# Minibinder changes against an Actinomyces Rv3235 family protein

The target is an Rv3235 family protein from Actinomyces, possibly a single domain of it.

Target sequence: MSAESPLLPRKPEITNLCQWSIGLARGIMEVLLHIRPYQQLQRWLIPPLYKRLVTIVERDRRAFRREACHPVQWHISQTSQTVVESCVIVAQGEGRHVVSMRLQTFKNRWIVTALDVL

Starting binder: MSEEEEQEQEDAFLALAVLIFRLDRRHRKKVKKIVEEYEGKSFEEILEALAKDPELKSFAELMREIYKKLSKKKRRQIVKLFYEEAKKQ

Co-folded model of the target and the binder:
């Protein structure tokens, strides 16, 4: 069974965008934890962010896959039809991680243009 | 408050704290300038000032929405954190 990219609407709607942002945050955590291949995220990140993600993942080759990732809280604010800020808390075991993203539309798709994970 | 409500408050606090660190790391000069200009003003007024900058608007509005969900105690804690970060060298 392959872990395919999440099914996403090409035309953004606020409800679908919320679900997309949550799924993307979980996917980013899964990539950082070596549960998901980073290539699955390439089309959703601007190239500099993708390169940074790949570098981080490849440097931390001893990261151990552990508990499943569970989004537990999210905050999403859309200030224009083209810009969204989101902040998703992802629980994994006893840990909690924050995935903070700016999403912007690009040729009718939402692309991550800023990303911070803690 | 129930354990679920307390965890929700802690998660919201963590989210906003991360946004403060992100703001400070990426926009330190703007944050310091506004904090100095708005000395004695409320945190909400500072967020409104940040929202006037087109680069920060969506970010400041997200911070405001999370701040509004916090209990009075957590709001005081987040304001303290914000000023501590803004005053670092």
């Amino acid at each position: 069974m392959s872990a395919e990219s999440p099914l996403l609407p090409r035309k953004p709607e606020i409800t679908n965008l919320c679900q997309w942002s949550i799924g993307l945050a979980r996917g980013i955590m899964e990539v950082l934890l070596h549960i998901r291949p980073y290539q699955q995220l390439q089309r959703w990140l601007i190239p500099p962010l993708y390169k940074r993600l790949v570098t981080i993942v490849e440097r931390d080759r001893r990261a151990f896959r552990r508990e499943a990732c569970h989004p537990v809280q999210w905050h999403i604010s859309q200030t224009s039809q083209t810009v969204v800020e989101s902040c998703v808390i992802v629980a994994q075991g006893e840990g909690r991680h924050v995935v903070s993203m700016r999403l912007q539309t690009f040729k009718n798709r939402w692309i991550v243009t800023a990303l911070d994970v803690l | 408050m129930s354990e679920e409500e307390e965890q929700e408050q802690e998660d919201a606090f963590l989210a906003l704290a991360v946004l403060i660190f992100r703001l400070d790391r990426r926009h330190r000069k703007k944050v310091k300038k506004i904090v100095e200009e708005y000395e004695g003003k409320s945190f909400e007024e500072i967020l409104e000032a940040l929202a006037k900058d087109p680069e920060l608007k969506s970010f400041a509005e997200l911070m405001r929405e999370i701040y509004k969900k916090l209990s009075k105690k957590k709001r005081r804690q987040i304001v303290k954190l914000f000023y501590e970060e803004a005053k670092k060298q």

All structures and binding effects here are computed predictions; none are measured.

## Trial 1

The short version for D11→K/R26→A: likely much worse binding than the parent (the best design so far, here the starting binder). The variant cannot be placed reliably on the target. In the parent, binder D11 forms a salt bridge with target R96, and binder R26 one with target D116. Both pairings become impossible, and lysine probably repels R96.

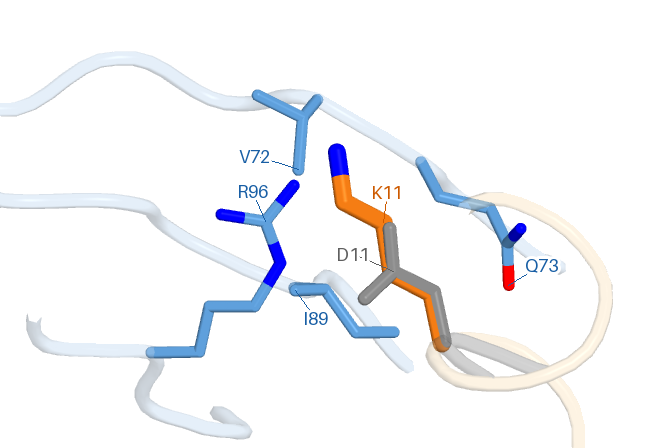
D11→K overlaid on the parent's pose near target Q73, I89 and R96, with the old side chain gray, the new one orange and target residues blue. Each close-up shows one of several predicted models, with close polar atoms joined by dashes; the text follows the consensus of the predictions, so the two can differ.

## Trial 2

Once A15→P/R22→K is in the sequence, predicted affinity is far lower, and no dependable pose emerges. Binder R22 bridges target E85 and D116 and hydrogen-bonds to S100. Lysine keeps the charge but lacks arginine's broad hydrogen-bonding head. Proline at binder position 15 may also distort helix 1 where it faces the target's strands.

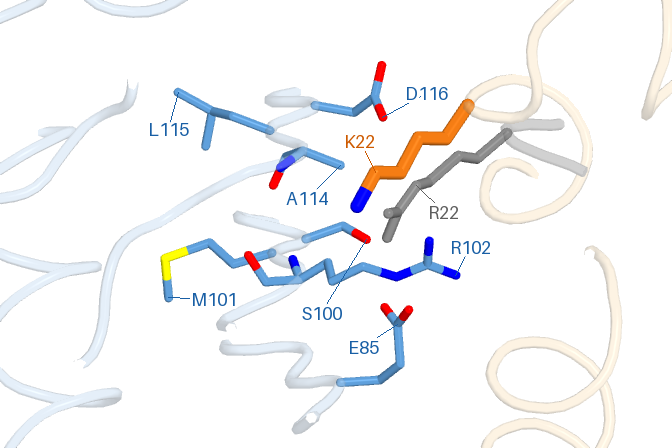
R22→K overlaid on the parent's pose near target E85, S100 and D116.

## Trial 3

What A12→N/L62→S produces is much weaker predicted binding, with no clear placement. Binder L62, in helix 3, lies across target H75, I76, S77, E85 and S86, a surface that small, polar serine would leave largely uncovered. Asparagine might also crowd the hydrogen bond from the binder's backbone at position 12 to target Q73.

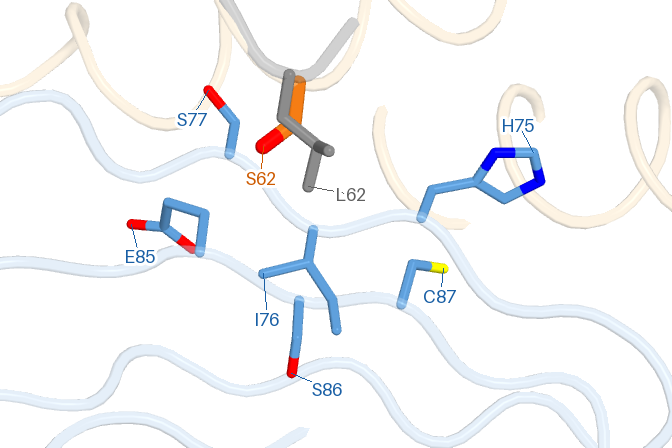
L62→S overlaid on the parent's pose near target H75, S77 and E85.

## Trial 4

With A15→V/F59→R, modelled binding deteriorates sharply and the pose becomes uncertain. Binder A15 only grazes target H75, C87, I89 and V98, but the gap may be too tight for branched valine. Binder F59 rests against target E85. Arginine could pair with that acid, but would also bring positive charge near binder R22 and target R102.

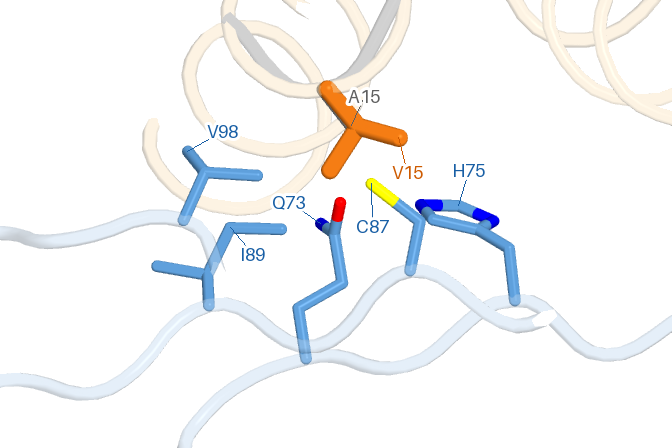
A15→V overlaid on the parent's pose near target C87, I89 and V98.

## Trial 5

Quick pass on R26→E/S58→A: it seems binding-neutral in the prediction. Binder position 26 gives up its salt bridge to target D116, escapes the like charge of target R52 and pairs with target R102 instead. Binder A58 cannot keep serine's hydrogen bond to target E85, but rests against E85 and T79. Gains and losses may cancel, and the parent stays.

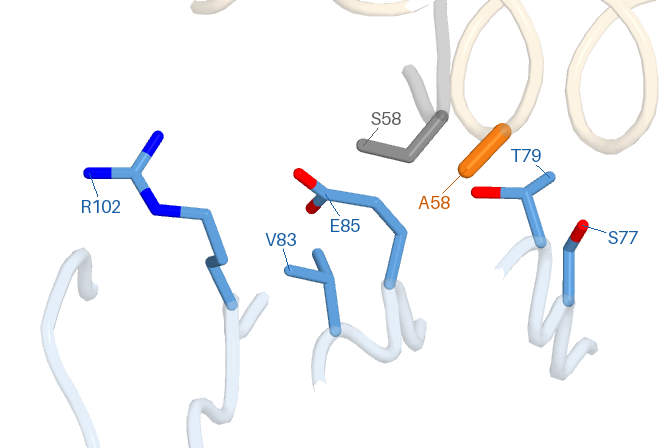
S58→A beside target S77, T79 and E85.

## Trial 6

K57→A/F59→L raises predicted affinity above the parent's. Binder position 57 only brushes target T79, before and after. Leucine at 59 has less contact with target E85 than phenylalanine did, and just reaches target R102. These contacts do not explain the gain, though smaller side chains might let helix 3 settle more comfortably. Both changes carry forward in the new parent.

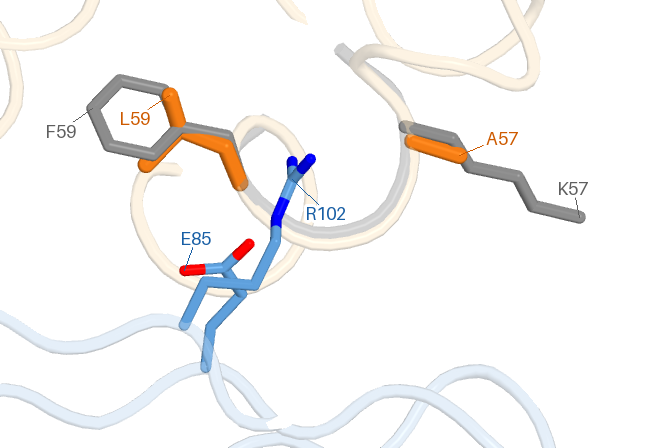
F59→L and K57→A, shown with target E85 and R102.

## Trial 7

The short version for S58→A/E61→S: likely no change in binding. Binder A58 loses the side-chain hydrogen bond to target E85, while its backbone gains one to target T79. Binder position 61 trades contact with T79 for a hydrogen bond to target S77. This part of helix 3 appears to accept several polar arrangements. Neither change is kept.

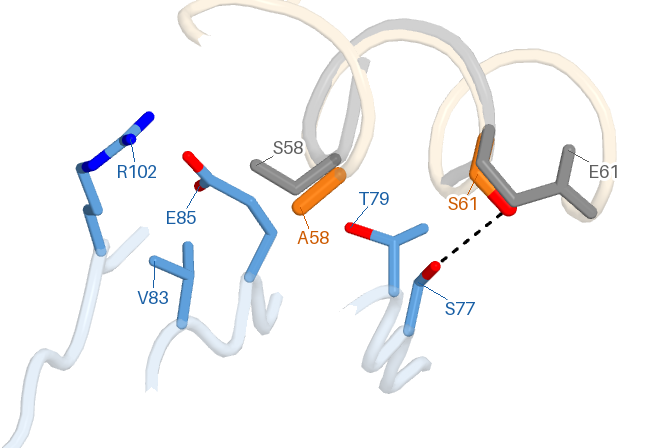
S58→A and E61→S near target S77, T79 and E85.

## Trial 8

Once Q7→W/I66→Q is in place, expected affinity is much lower and the binder has no trustworthy pose. In the parent, binder Q7 leans on target R96 and binder I66 on target H75. Tryptophan may crowd the first spot, while glutamine removes nonpolar cover from the second. Either could be responsible.

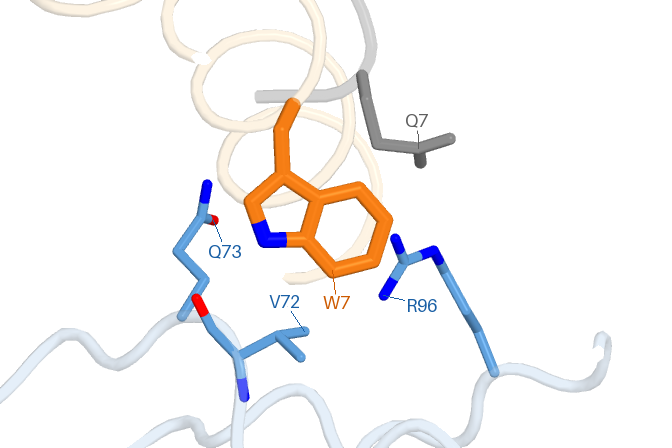
Q7→W overlaid on the parent's pose near target V72, Q73 and R96.

## Trial 9

S58→A/L62→I produces far weaker modelled binding, in a different pose. Binder position 62 leaves target I76, S77, E85 and S86 for W74, C87 and I89, retaining H75. Binder position 58 moves from target T79 and E85 to Q73. Since S58→A was tolerated in trials 5 and 7, isoleucine is the likelier cause: it is leucine's size, but branches closer to the backbone.

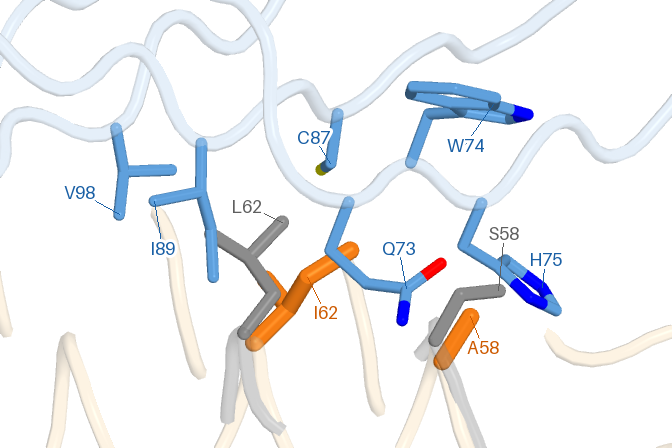
L62→I and S58→A near target Q73, W74, H75 and C87, with the parent overlaid on the new pose.

## Trial 10

With V18→I/L59→Y, predicted binding deteriorates greatly. Binder I18 meets target V98 and L118, just as valine did. Binder Y59, however, lies against target H75, whereas leucine sat near E85 and R102. Binder D11 also loses close contact with target R96. The larger side chains may be forcing a poorer fit, although their effects cannot be separated.

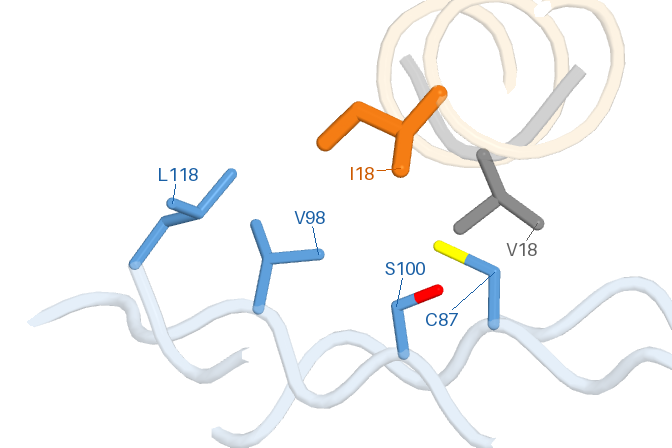
V18→I near target V98 and L118, with the parent overlaid on the new pose.

## Trial 11

Quick pass on D11→F/R22→G: it seems to hurt modelled binding badly. Binder F11 keeps contact with target Q73, I89 and R96 and adds V72, but cannot form the R96 salt bridge. Glycine at 22 gives up the links to target E85, S100 and D116, and may loosen helix 1. The extra nonpolar contact apparently cannot make up for these losses.

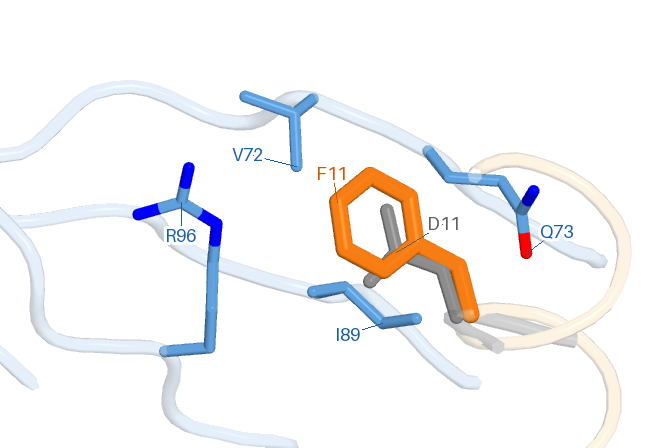
D11→F among target V72, Q73, I89 and R96.

## Trial 12

D11→Y/A12→Y leaves predicted affinity far below the parent's. The pose shifts: binder Y11 meets target H75 rather than R96, and Y12 has no stable partner, losing the backbone hydrogen bond to target Q73. Binder Q7, E8 and L14 lose contacts too. The rings probably do not fit where helix 1 runs close to the target.

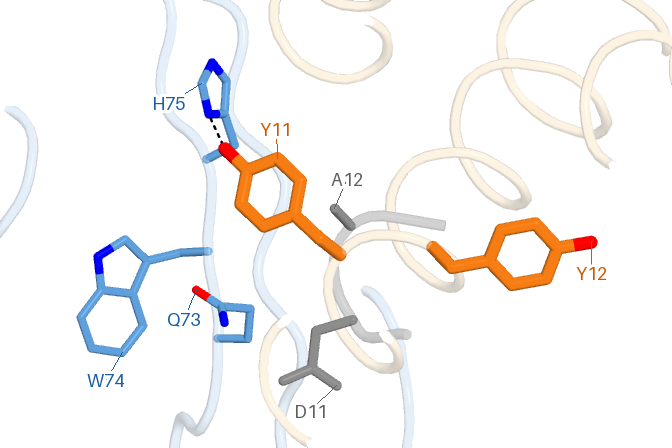
D11→Y and A12→Y near target Q73, W74 and H75, with the parent overlaid on the new pose.

## Trial 13

The short version for S58→A/E65→Q: likely better binding. Binder A58 exchanges the side-chain hydrogen bond to target E85 for backbone bonds to target S77 and T79. Binder A57 and L59 now rest against T79 and E85 respectively, suggesting that helix 3 sits closer, although binder R22 loses its bond to target S100.

Binder position 65 skims target I76 and S77 either way. Because S58→A brought no net gain with its earlier partners, removing the charge at 65 may matter, but neither change is tested alone. Both enter the new parent.

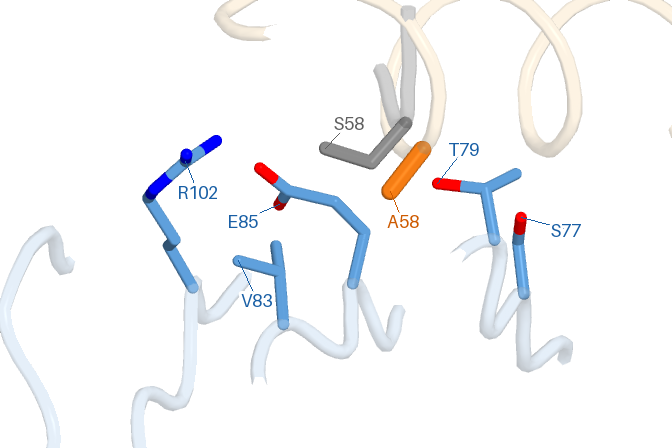
S58→A near target S77, T79 and E85.

## Trial 14

Once F21→K/E61→S is in the sequence, predicted affinity is about the same. Binder position 21 has no lasting target contact as either residue. Serine at 61 turns a simple contact with target S77 into a hydrogen bond, and binder Q65 gains one to the backbone of target I76. These bonds bring no net benefit, so the parent stands.

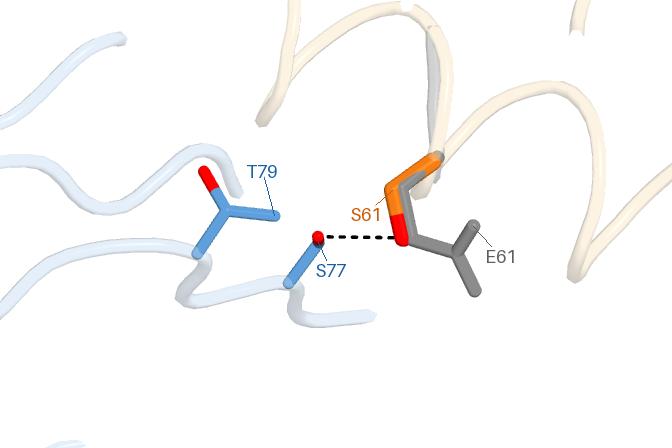
E61→S beside target S77 and T79.

## Trial 15

What I66→W/K69→Q produces is much weaker computed binding. Both binder residues previously lay against target H75. W66 now spreads over target Q73, W74, H75, C87 and I89, and Q69 hydrogen-bonds to Q73. Meanwhile, binder E8 and A12 lose their backbone bonds to Q73, and binder E55 its backbone bond to target R102. The new contacts seem to displace more valuable ones.

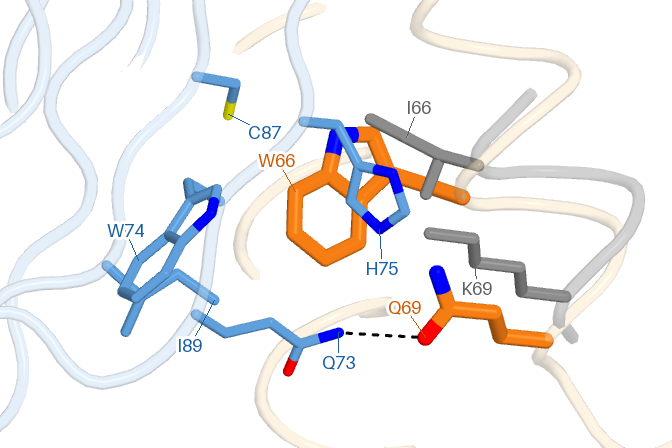
I66→W and K69→Q near target Q73, W74, H75 and I89.

## Trial 16

With R22→W/R25→E, expected binding falls steeply. Binder W22 still touches target D116 but cannot form salt bridges with it or with E85. Binder E25 loses arginine's bridge to D116 and finds no steady partner, even with target R52 nearby. The target's acidic patch is left without these counter-charges, a plausible reason for the drop.

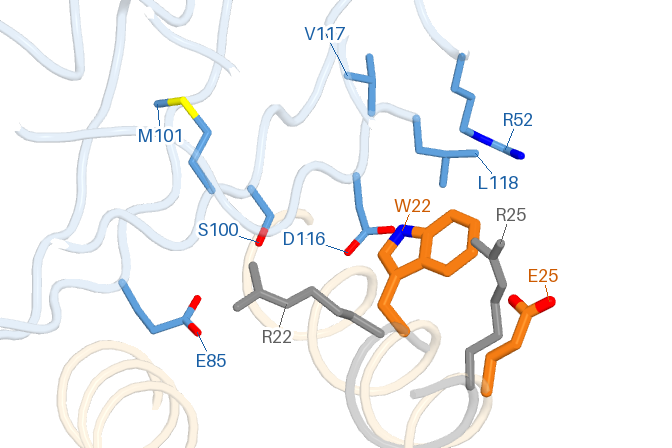
R22→W and R25→E near target R52, E85 and D116.

## Trial 17

Quick pass on R26→E/P54→E: it seems neutral for predicted binding. As in trial 5, binder position 26 swaps an unfavorable approach to target R52 for a salt bridge to target R102, while binder E55 loses its backbone bond to R102. That exchange may be roughly even. Binder position 54 stays clear of the target, and the parent is retained.

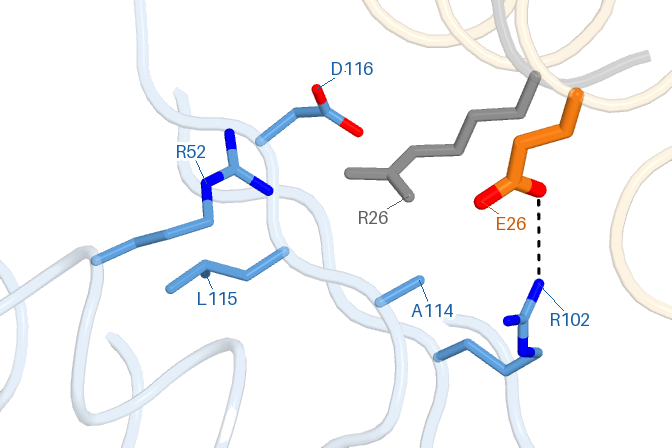
R26→E near target R52, R102 and D116.

## Trial 18

V18→P/L62→V lowers predicted affinity drastically and leaves the pose unresolved. Proline risks kinking helix 1 where binder V18 covers target V98 and L118. Valine at 62 is shorter than leucine and, like isoleucine, branches near the backbone, so it may fit poorly between target H75 and E85.

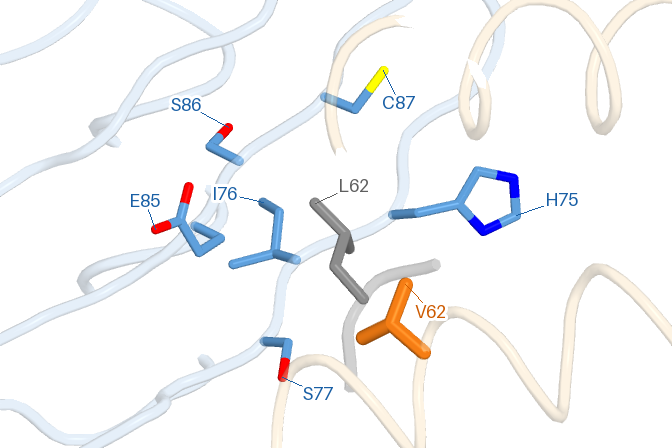
L62→V overlaid on the parent's pose near target H75, S77 and E85.

## Trial 19

The short version for D11→S/L14→F: likely much worse binding. Binder S11 keeps contact with target I89 but loses R96, salt bridge included. Binder F14 reaches the same target residues as leucine, V98 and L118. The missing charge is a reasonable suspect, since every variant lacking D11 fares poorly, though each carries a second change.

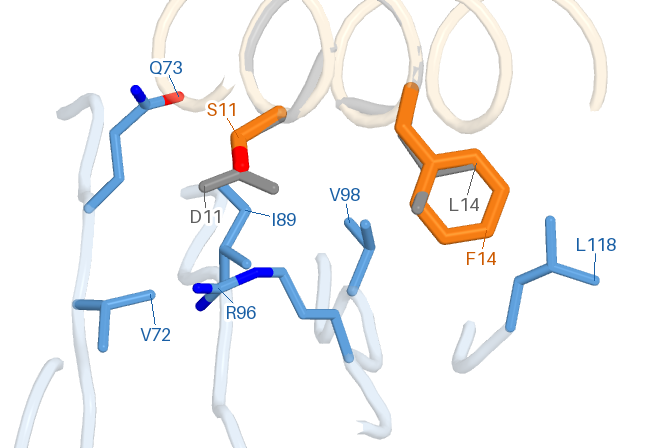
D11→S and L14→F near target I89, R96, V98 and L118.

## The best design and what the target favors

The design from trial 13 is the best overall, with a confidently modelled interface and far better predicted binding than the start. It carries K57→A/S58→A/F59→L/E65→Q, all in helix 3.

Final binder: MSEEEEQEQEDAFLALAVLIFRLDRRHRKKVKKIVEEYEGKSFEEILEALAKDPELAALAELMRQIYKKLSKKKRRQIVKLFYEEAKKQ

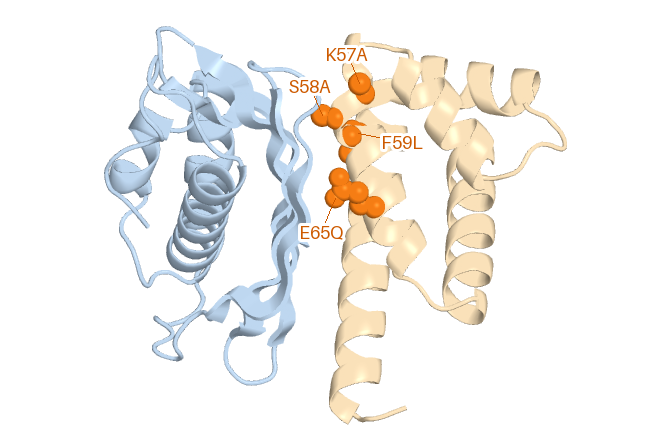
The final complex, with the target pale blue, the binder pale orange and the side chains that differ from the start as orange spheres.

Since changes come in pairs, preferences at single positions are inferences. On binder helix 1, the predictions favor matched charges: an acid at 11 for target R96, arginine at 22 for target E85 and D116, and arginine at 25 for D116. Between them, binder L14, V18 and L19 provide moderate nonpolar cover for target V98, L118 and C87. Alanines at binder 12 and 15 appear to leave room for a close approach, including the backbone bonds to target Q73.

On binder helix 3, they favor leucine at 62 across the target strands bearing H75 and E85, with I66 and K69 against H75. Alanines at 57 and 58 and leucine at 59 suit the area around target T79 and E85, together with neutral glutamine at 65. Binder positions 21, 26, 54 and 61 tolerate some variation.

The predictions argue against stripping the charges at binder 11 and 22, putting proline in helix 1, replacing L62 with a smaller or β-branched residue, and adding bulky aromatic rings to the contact face, even when they touch more of the target.